Designing a minibinder against a Pseudomonas antitoxin protein

The target is a Pseudomonas protein containing an antitoxin Xre/MbcA/ParS toxin-binding domain, and the sequence used may represent just one domain. Its binding site is largely helical, with hydrophobic side chains bordered by positively charged ones.

Target sequence: MFAEVMREDAYQSYRIRLESLLGIPRNACDQDVHKMIEAGFPTSRLKELYDLGMISTSERDQIIALRTLKARTAGKKRLTLHESDRLFRYVHITAMAEVLFGDKIKAKRWLSKPKDRFAGRKPLEMLSTFPGTREVEVMLIRVAEPFAF

Starting minibinder, 66 residues: MSKRERWDKMMEIGRKEARKFILENPDWNPVEVVQFMIDELGASIKEGQTALLDVMEEMRKEGLIQ

The binder meets this site with its second and third helices and the loop preceding helix 2. All structures and binding effects described here are computed, and only experiments could confirm them. Each mutant is made from, and compared with, the baseline, meaning the best design so far.

What happens when binder Gln49, in helix 3, is changed to Asn?

Result: The mutation is predicted to diminish binding. Gln49 hydrogen-bonds to the backbone of target Arg142 and Val143 and rests against Pro146. The shorter Asn keeps the Arg142 and Pro146 contacts but loses the bond to Val143, although that loss alone may not explain the outcome.

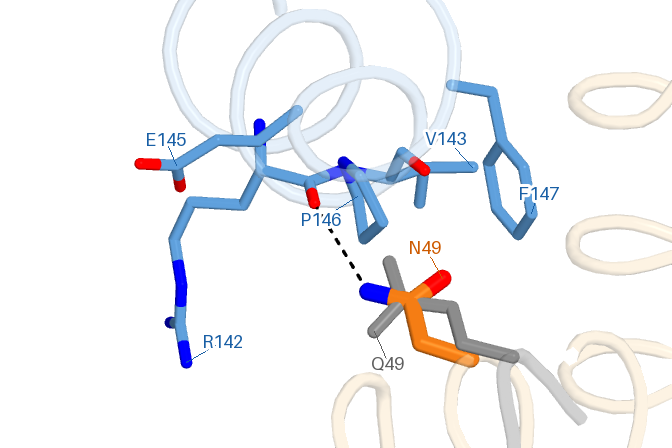
Binder Gln49 to Asn, with the old side chain gray, the new one orange, and target residues including Arg142, Val143 and Pro146 blue. Each close-up shows one of several predicted models, with close polar atoms joined by dashes; some don't hold up in repeat predictions, and the text doesn't count them.

How does the binder fare with Pro30 to Tyr, early in helix 2?

Result: This is predicted to be severely damaging. Pro30 lies against target Phe147, whereas the mutant cannot be placed reliably on the target. A bulky Tyr may not fit where the compact proline ring does.

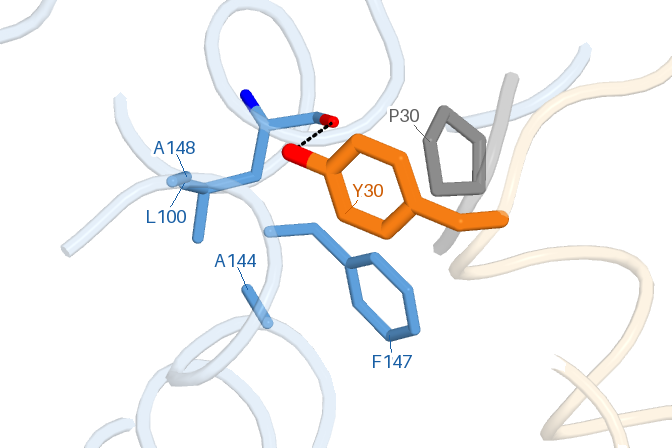
Binder Pro30 to Tyr, with target Leu100, Ala144, Phe147 and Ala148.

What follows from changing Leu52 to His in binder helix 3?

Result: Predicted binding diminishes sharply. Leu52 also touches target Phe147, and no dependable bound arrangement emerges with His. The more polar side chain is plausibly a poor substitute in this hydrophobic contact.

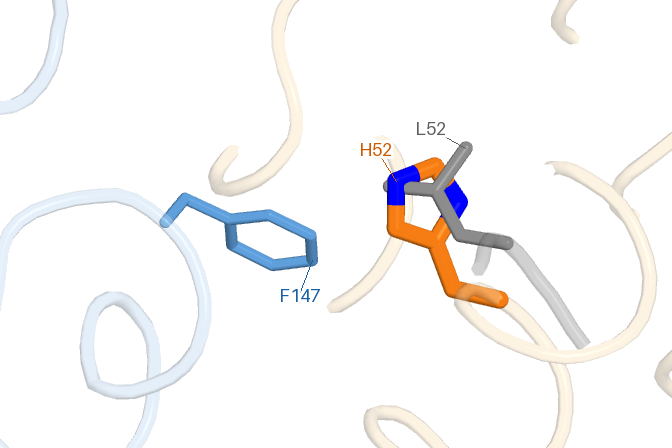
Binder Leu52 to His, with target Phe147.

What is the effect of Lys46 to Glu, also in binder helix 3?

Result: The mutation is predicted to be advantageous, and it joins the baseline. Neither residue makes a lasting contact with the target, so contacts do not explain the gain. A negative charge may simply suit the neighborhood of target Arg142 better than a positive one.

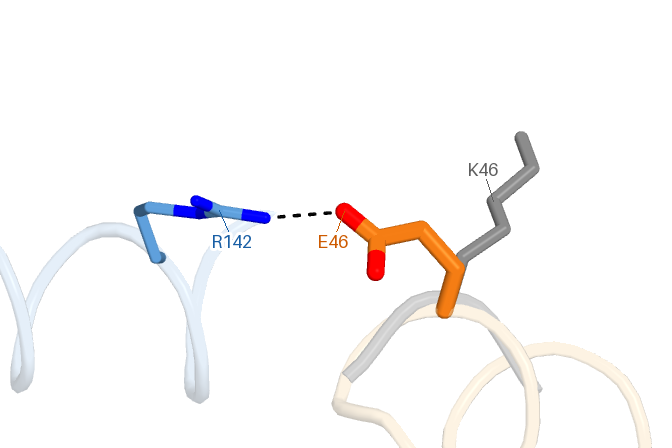
Binder Lys46 to Glu, with target Arg142.

What if binder Ile13 to Tyr, in helix 1, is paired with Phe36 to Trp, in helix 2?

Result: The pair is predicted to be highly damaging. Neither original residue steadily touches the target, and the mutant's placement is uncertain. The larger rings might disturb the binder's own fold, but neither mutation can be singled out.

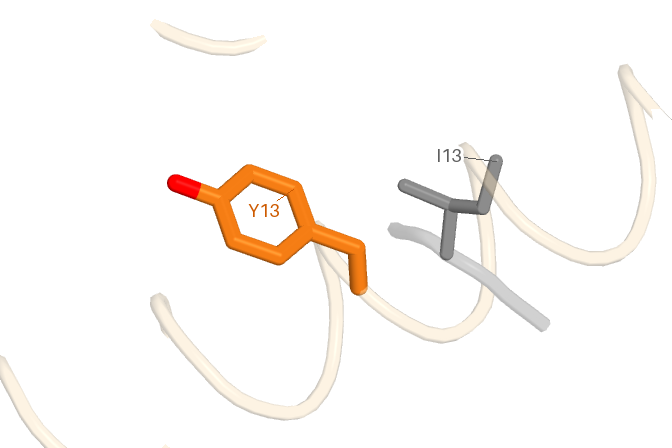
Binder Ile13 to Tyr, with no target residue near enough to show.

How do Gln35 to Met and Phe36 to Tyr, both in binder helix 2, affect the design?

Result: Together they are predicted to boost binding greatly, and both enter the baseline alongside Glu46. Gln35 touches and hydrogen-bonds to target Trp110. Met gives up that bond but nestles among target Phe101, Trp110, Met139, Leu140 and Val143. Binder Ile38 now reaches target Met139, while binder Asp39 hydrogen-bonds to Trp110 and meets target Lys115. Position 36 has no steady target contact before or after. A flexible, nonpolar Met filling a hydrophobic pocket is the likely explanation, though a contribution from Tyr36 cannot be excluded.

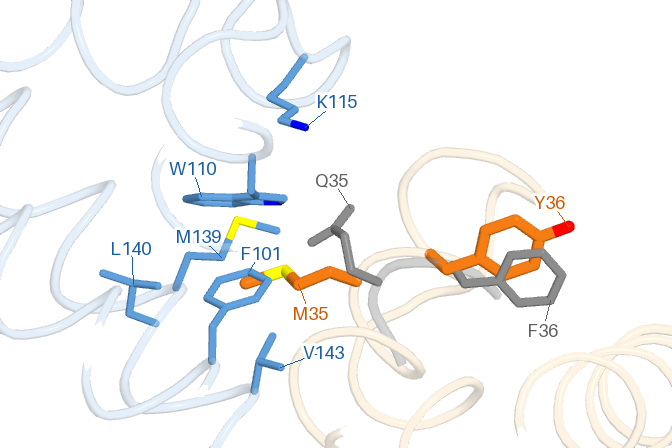
Binder Gln35 to Met and Phe36 to Tyr, with target Phe101, Trp110, Lys115, Met139, Leu140 and Val143.

What does Glu32 to Trp do in binder helix 2?

Result: It is predicted to be damaging. Trp still lies against target Phe101 and Lys106 but cannot replace the salt bridge from Glu to Lys106. Binder Asp27 also loses its salt bridge and backbone hydrogen bond to that lysine, suggesting that a large neutral ring unsettles this charged edge.

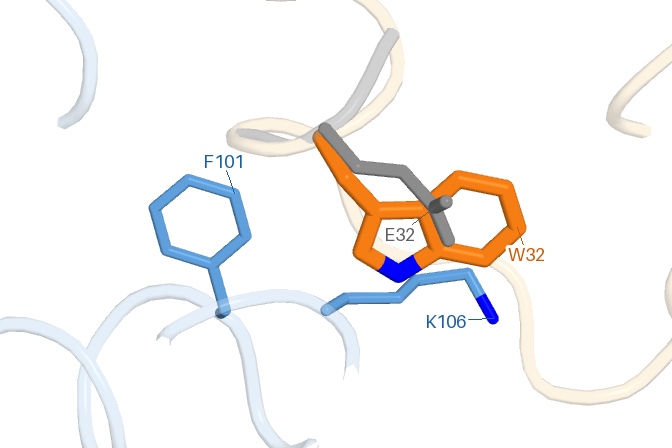
Binder Glu32 to Trp, with target Phe101 and Lys106.

How does the neighboring binder mutation, Val31 to Arg, turn out?

Result: It is predicted to diminish binding substantially. Val31 fits against target Leu100, Phe101 and Ala144. Arg adds a hydrogen bond to the Leu100 backbone and reaches Val143 and Phe147, but leaves Phe101. The new contacts probably cannot repay the cost of putting a charge in such nonpolar surroundings.

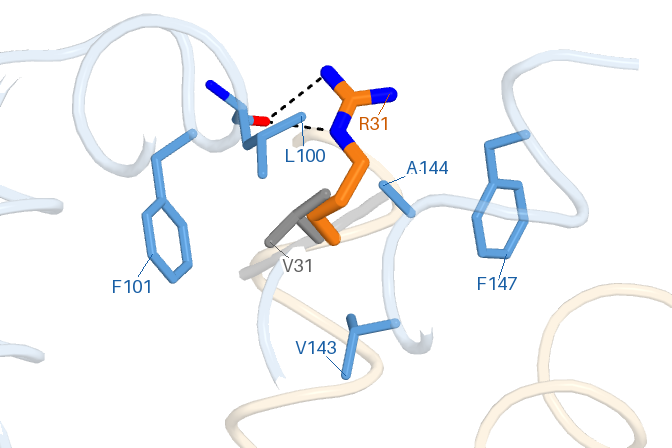
Binder Val31 to Arg, with target Leu100, Phe101, Val143, Ala144 and Phe147.

What comes of Asp8 to Asn in binder helix 1?

Result: The mutation is predicted to be tolerated, with little change, and the baseline keeps Asp. Neither side chain has a steady target contact, consistent with a position away from the interface.

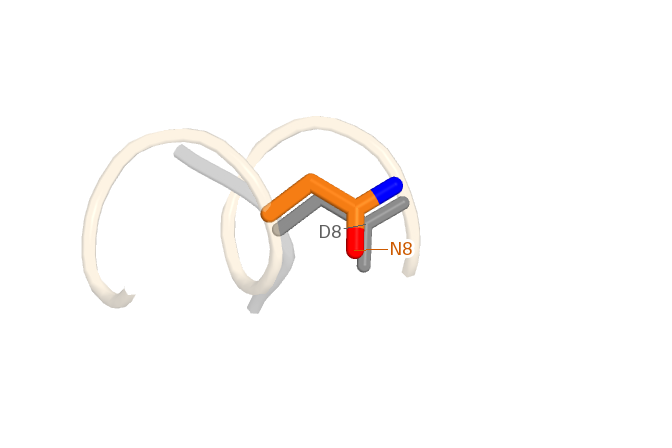
Binder Asp8 to Asn, with no target residue close enough to appear.

What happens with Met56 to Val in binder helix 3?

Result: Predicted binding is about the same, and the mutation is not kept. Met56 only grazes target Phe147, and Val makes no lasting contact, so there appears to be little to lose.

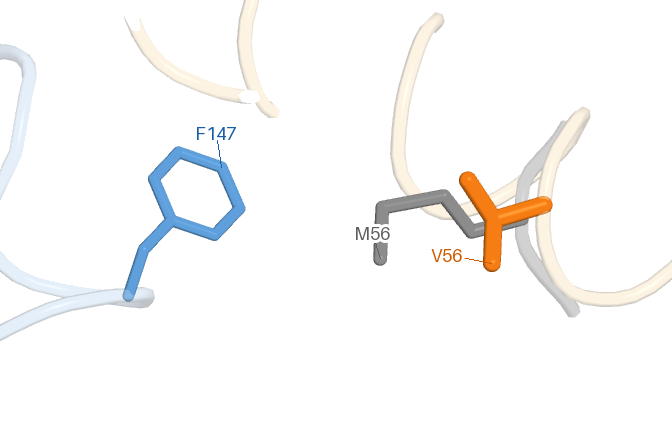
Binder Met56 to Val, with target Phe147.

How does the binder respond to Gln49 to Ala in helix 3?

Result: This is predicted to be tolerated, leaving the baseline unchanged. Ala gives up the hydrogen bonds to target Arg142 and Val143 and touches Phe147 instead of Pro146. Meanwhile, binder Asn29 gains a hydrogen bond to the backbone of target Leu100, and binder Val31 meets Val143. These gains may compensate, so the Gln49 bonds seem dispensable despite the earlier result with Asn.

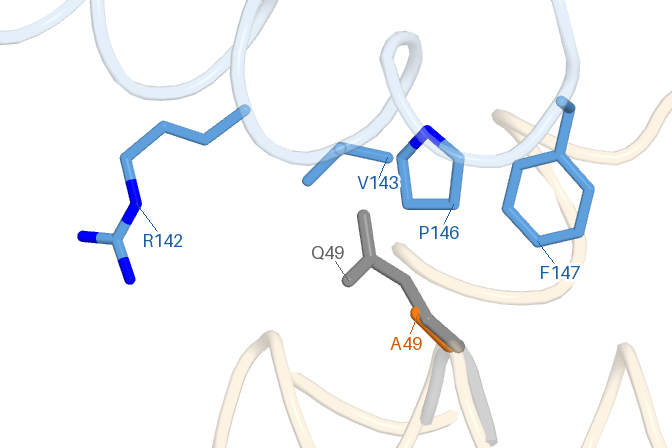
Binder Gln49 to Ala, with target Arg142, Val143, Pro146 and Phe147.

What is the outcome of Met35 to Gly in binder helix 2?

Result: The mutation is predicted to diminish binding. Gly vacates the hydrophobic pocket and merely brushes target Trp110, to which binder Asp39 also loses its hydrogen bond. Binder Val31 gains contact with target Phe147, and binder Glu40 forms a salt bridge with target Lys113, but these apparently cannot replace the buried Met.

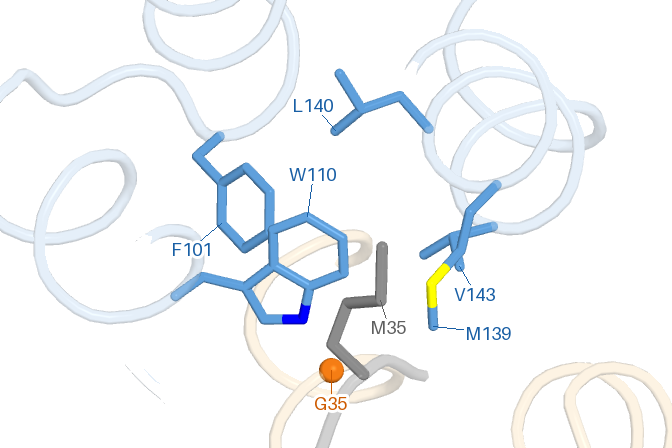
Binder Met35 to Gly, with target Phe101, Trp110, Met139, Leu140 and Val143.

What if binder Asp39 to Glu, in helix 2, accompanies Gln49 to Val, in helix 3?

Result: The combination is predicted to be tolerated but is not carried forward. Like Asp, Glu39 hydrogen-bonds to target Trp110 and forms a salt bridge with Lys115. Val49 loses the bonds to the target backbone but lies against Pro146 and Phe147. Binder Pro30 and Val31 also reach target Phe149, and Val31 meets Val143, so added nonpolar contact may offset the loss.

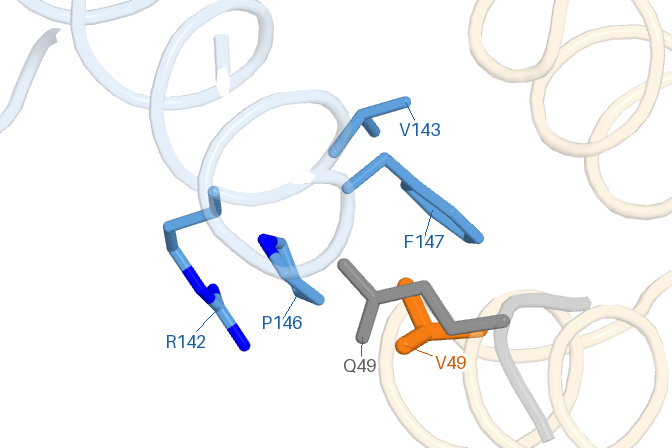
Binder Gln49 to Val, with target Arg142, Val143, Pro146 and Phe147.

How does the binder fare with Met35 to Arg in helix 2 and Gln49 to Asp in helix 3?

Result: This mutant is predicted to bind far less well. It has no reliable bound position, so its contacts are unknown. Arg would bring charge into the pocket that Met fills, and Asp cannot donate the hydrogen bonds that Gln does. Either or both could be responsible.

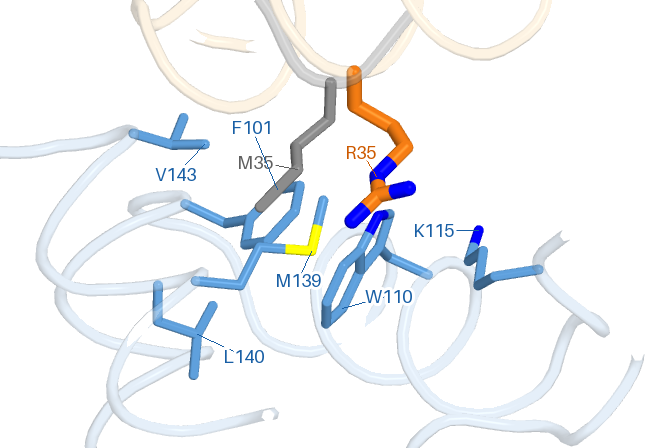
Binder Met35 to Arg overlaid on the earlier design's pose, with target residues including Phe101, Trp110 and Met139.

What does Asp27 to Asn do in the binder loop before helix 2?

Result: It is predicted to be tolerated, and Asp stays in the baseline. The salt bridge with target Lys106 disappears while the backbone hydrogen bond to it remains, suggesting that this charge adds little.

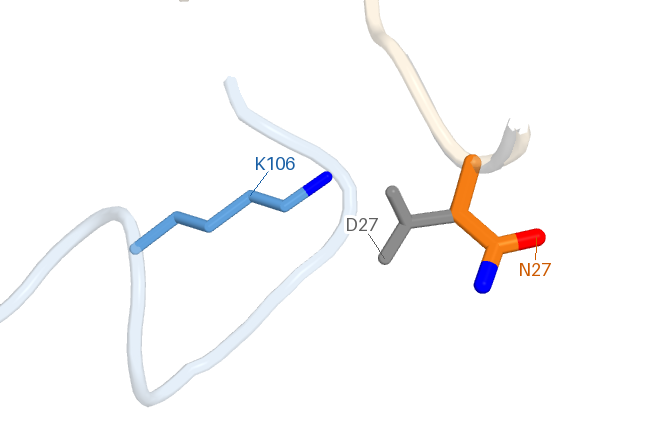
Binder Asp27 to Asn, with target Lys106.

What follows when binder Met35 to Arg, in helix 2, is combined with Leu52 to Lys, in helix 3?

Result: The pair is predicted to be severely damaging, and no trustworthy complex emerges. Charges replace both the Met in the pocket by target Trp110 and the Leu against target Phe147. Both surfaces probably prefer nonpolar partners, though the effects cannot be separated.

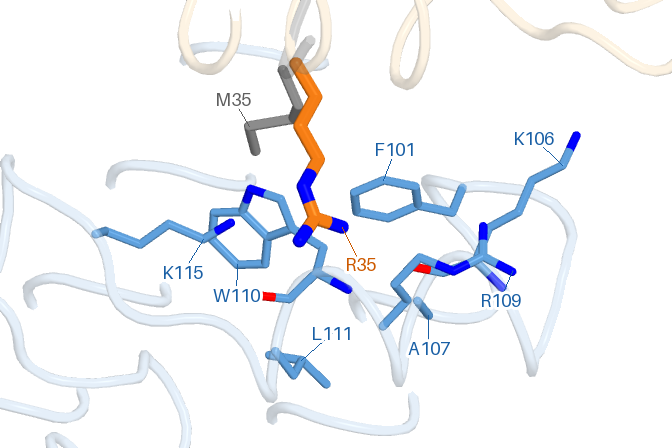
Binder Met35 to Arg superimposed on the earlier design's pose, with target residues including Phe101, Lys106 and Trp110.

What is the effect of Asp27 to Gly in the binder loop?

Result: Predicted binding hardly changes, and the baseline stands. Gly loses the salt bridge but keeps the backbone hydrogen bond to target Lys106, an interaction that needs no side chain. This agrees with the Asn mutant.

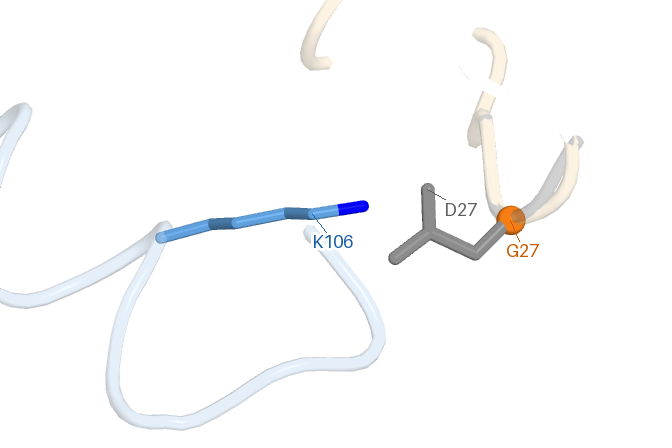
Binder Asp27 to Gly, with target Lys106.

How do Val34 to Leu and Met35 to Leu act together in binder helix 2?

Result: They are predicted to diminish binding greatly. Leu34 keeps contact with target Val143 but loses Phe147. Leu35 touches target Phe101, Trp110 and Val143 but misses Met139 and Leu140. Binder Ile38 also parts from Met139, and binder Gln49 loses its bond to Val143. Shape seems to matter even among hydrophobic residues, though each mutation's share is unknown.

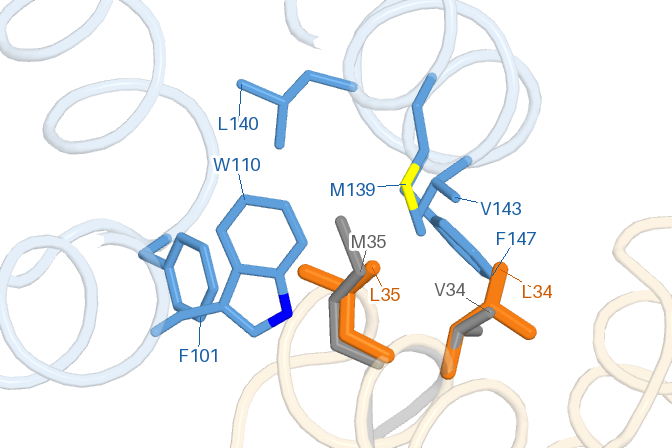
Binder Val34 to Leu and Met35 to Leu, with target Phe101, Trp110, Met139, Leu140, Val143 and Phe147.

The best design overall carries Lys46 to Glu, Gln35 to Met and Phe36 to Tyr. It is predicted to bind far better than the starting design, with a confidently modelled interface.

Final sequence: MSKRERWDKMMEIGRKEARKFILENPDWNPVEVVMYMIDELGASIEEGQTALLDVMEEMRKEGLIQ

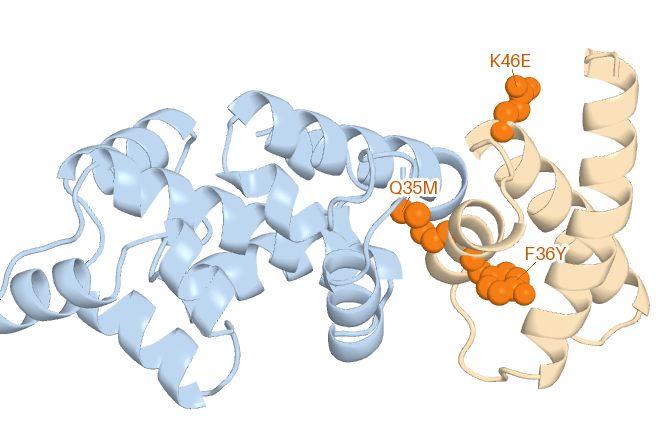
The final complex, with the target pale blue, the binder pale orange, and side chains that differ from the start as orange spheres.

The predictions favor a binder with a closely fitted hydrophobic center. Met at binder position 35, introduced with Tyr36, fills the pocket formed by target Phe101, Trp110, Met139, Leu140 and Val143. Binder Val31 supplies a small nonpolar partner for target Leu100, Phe101 and Ala144, while binder Ile38 and Ile45 extend the packing. Binder Pro30, Val34, Leu52 and Leu53 gather around target Phe147.

At the rim, the predictions favor acidic binder residues: Glu32 facing target Lys106, Asp or Glu at 39 facing target Trp110 and Lys115, and Glu over Lys at 46. Binder positions 8, 27 and 56 accept the substitutions tried, and position 49 accommodates Gln, Ala or, alongside Glu39, Val, but fares worse with Asn. The changes to avoid are charged or polar side chains at the hydrophobic contacts, bulky rings at 30 or 32, the pairing of Tyr13 with Trp36, Gly at 35, and Leu at both 34 and 35.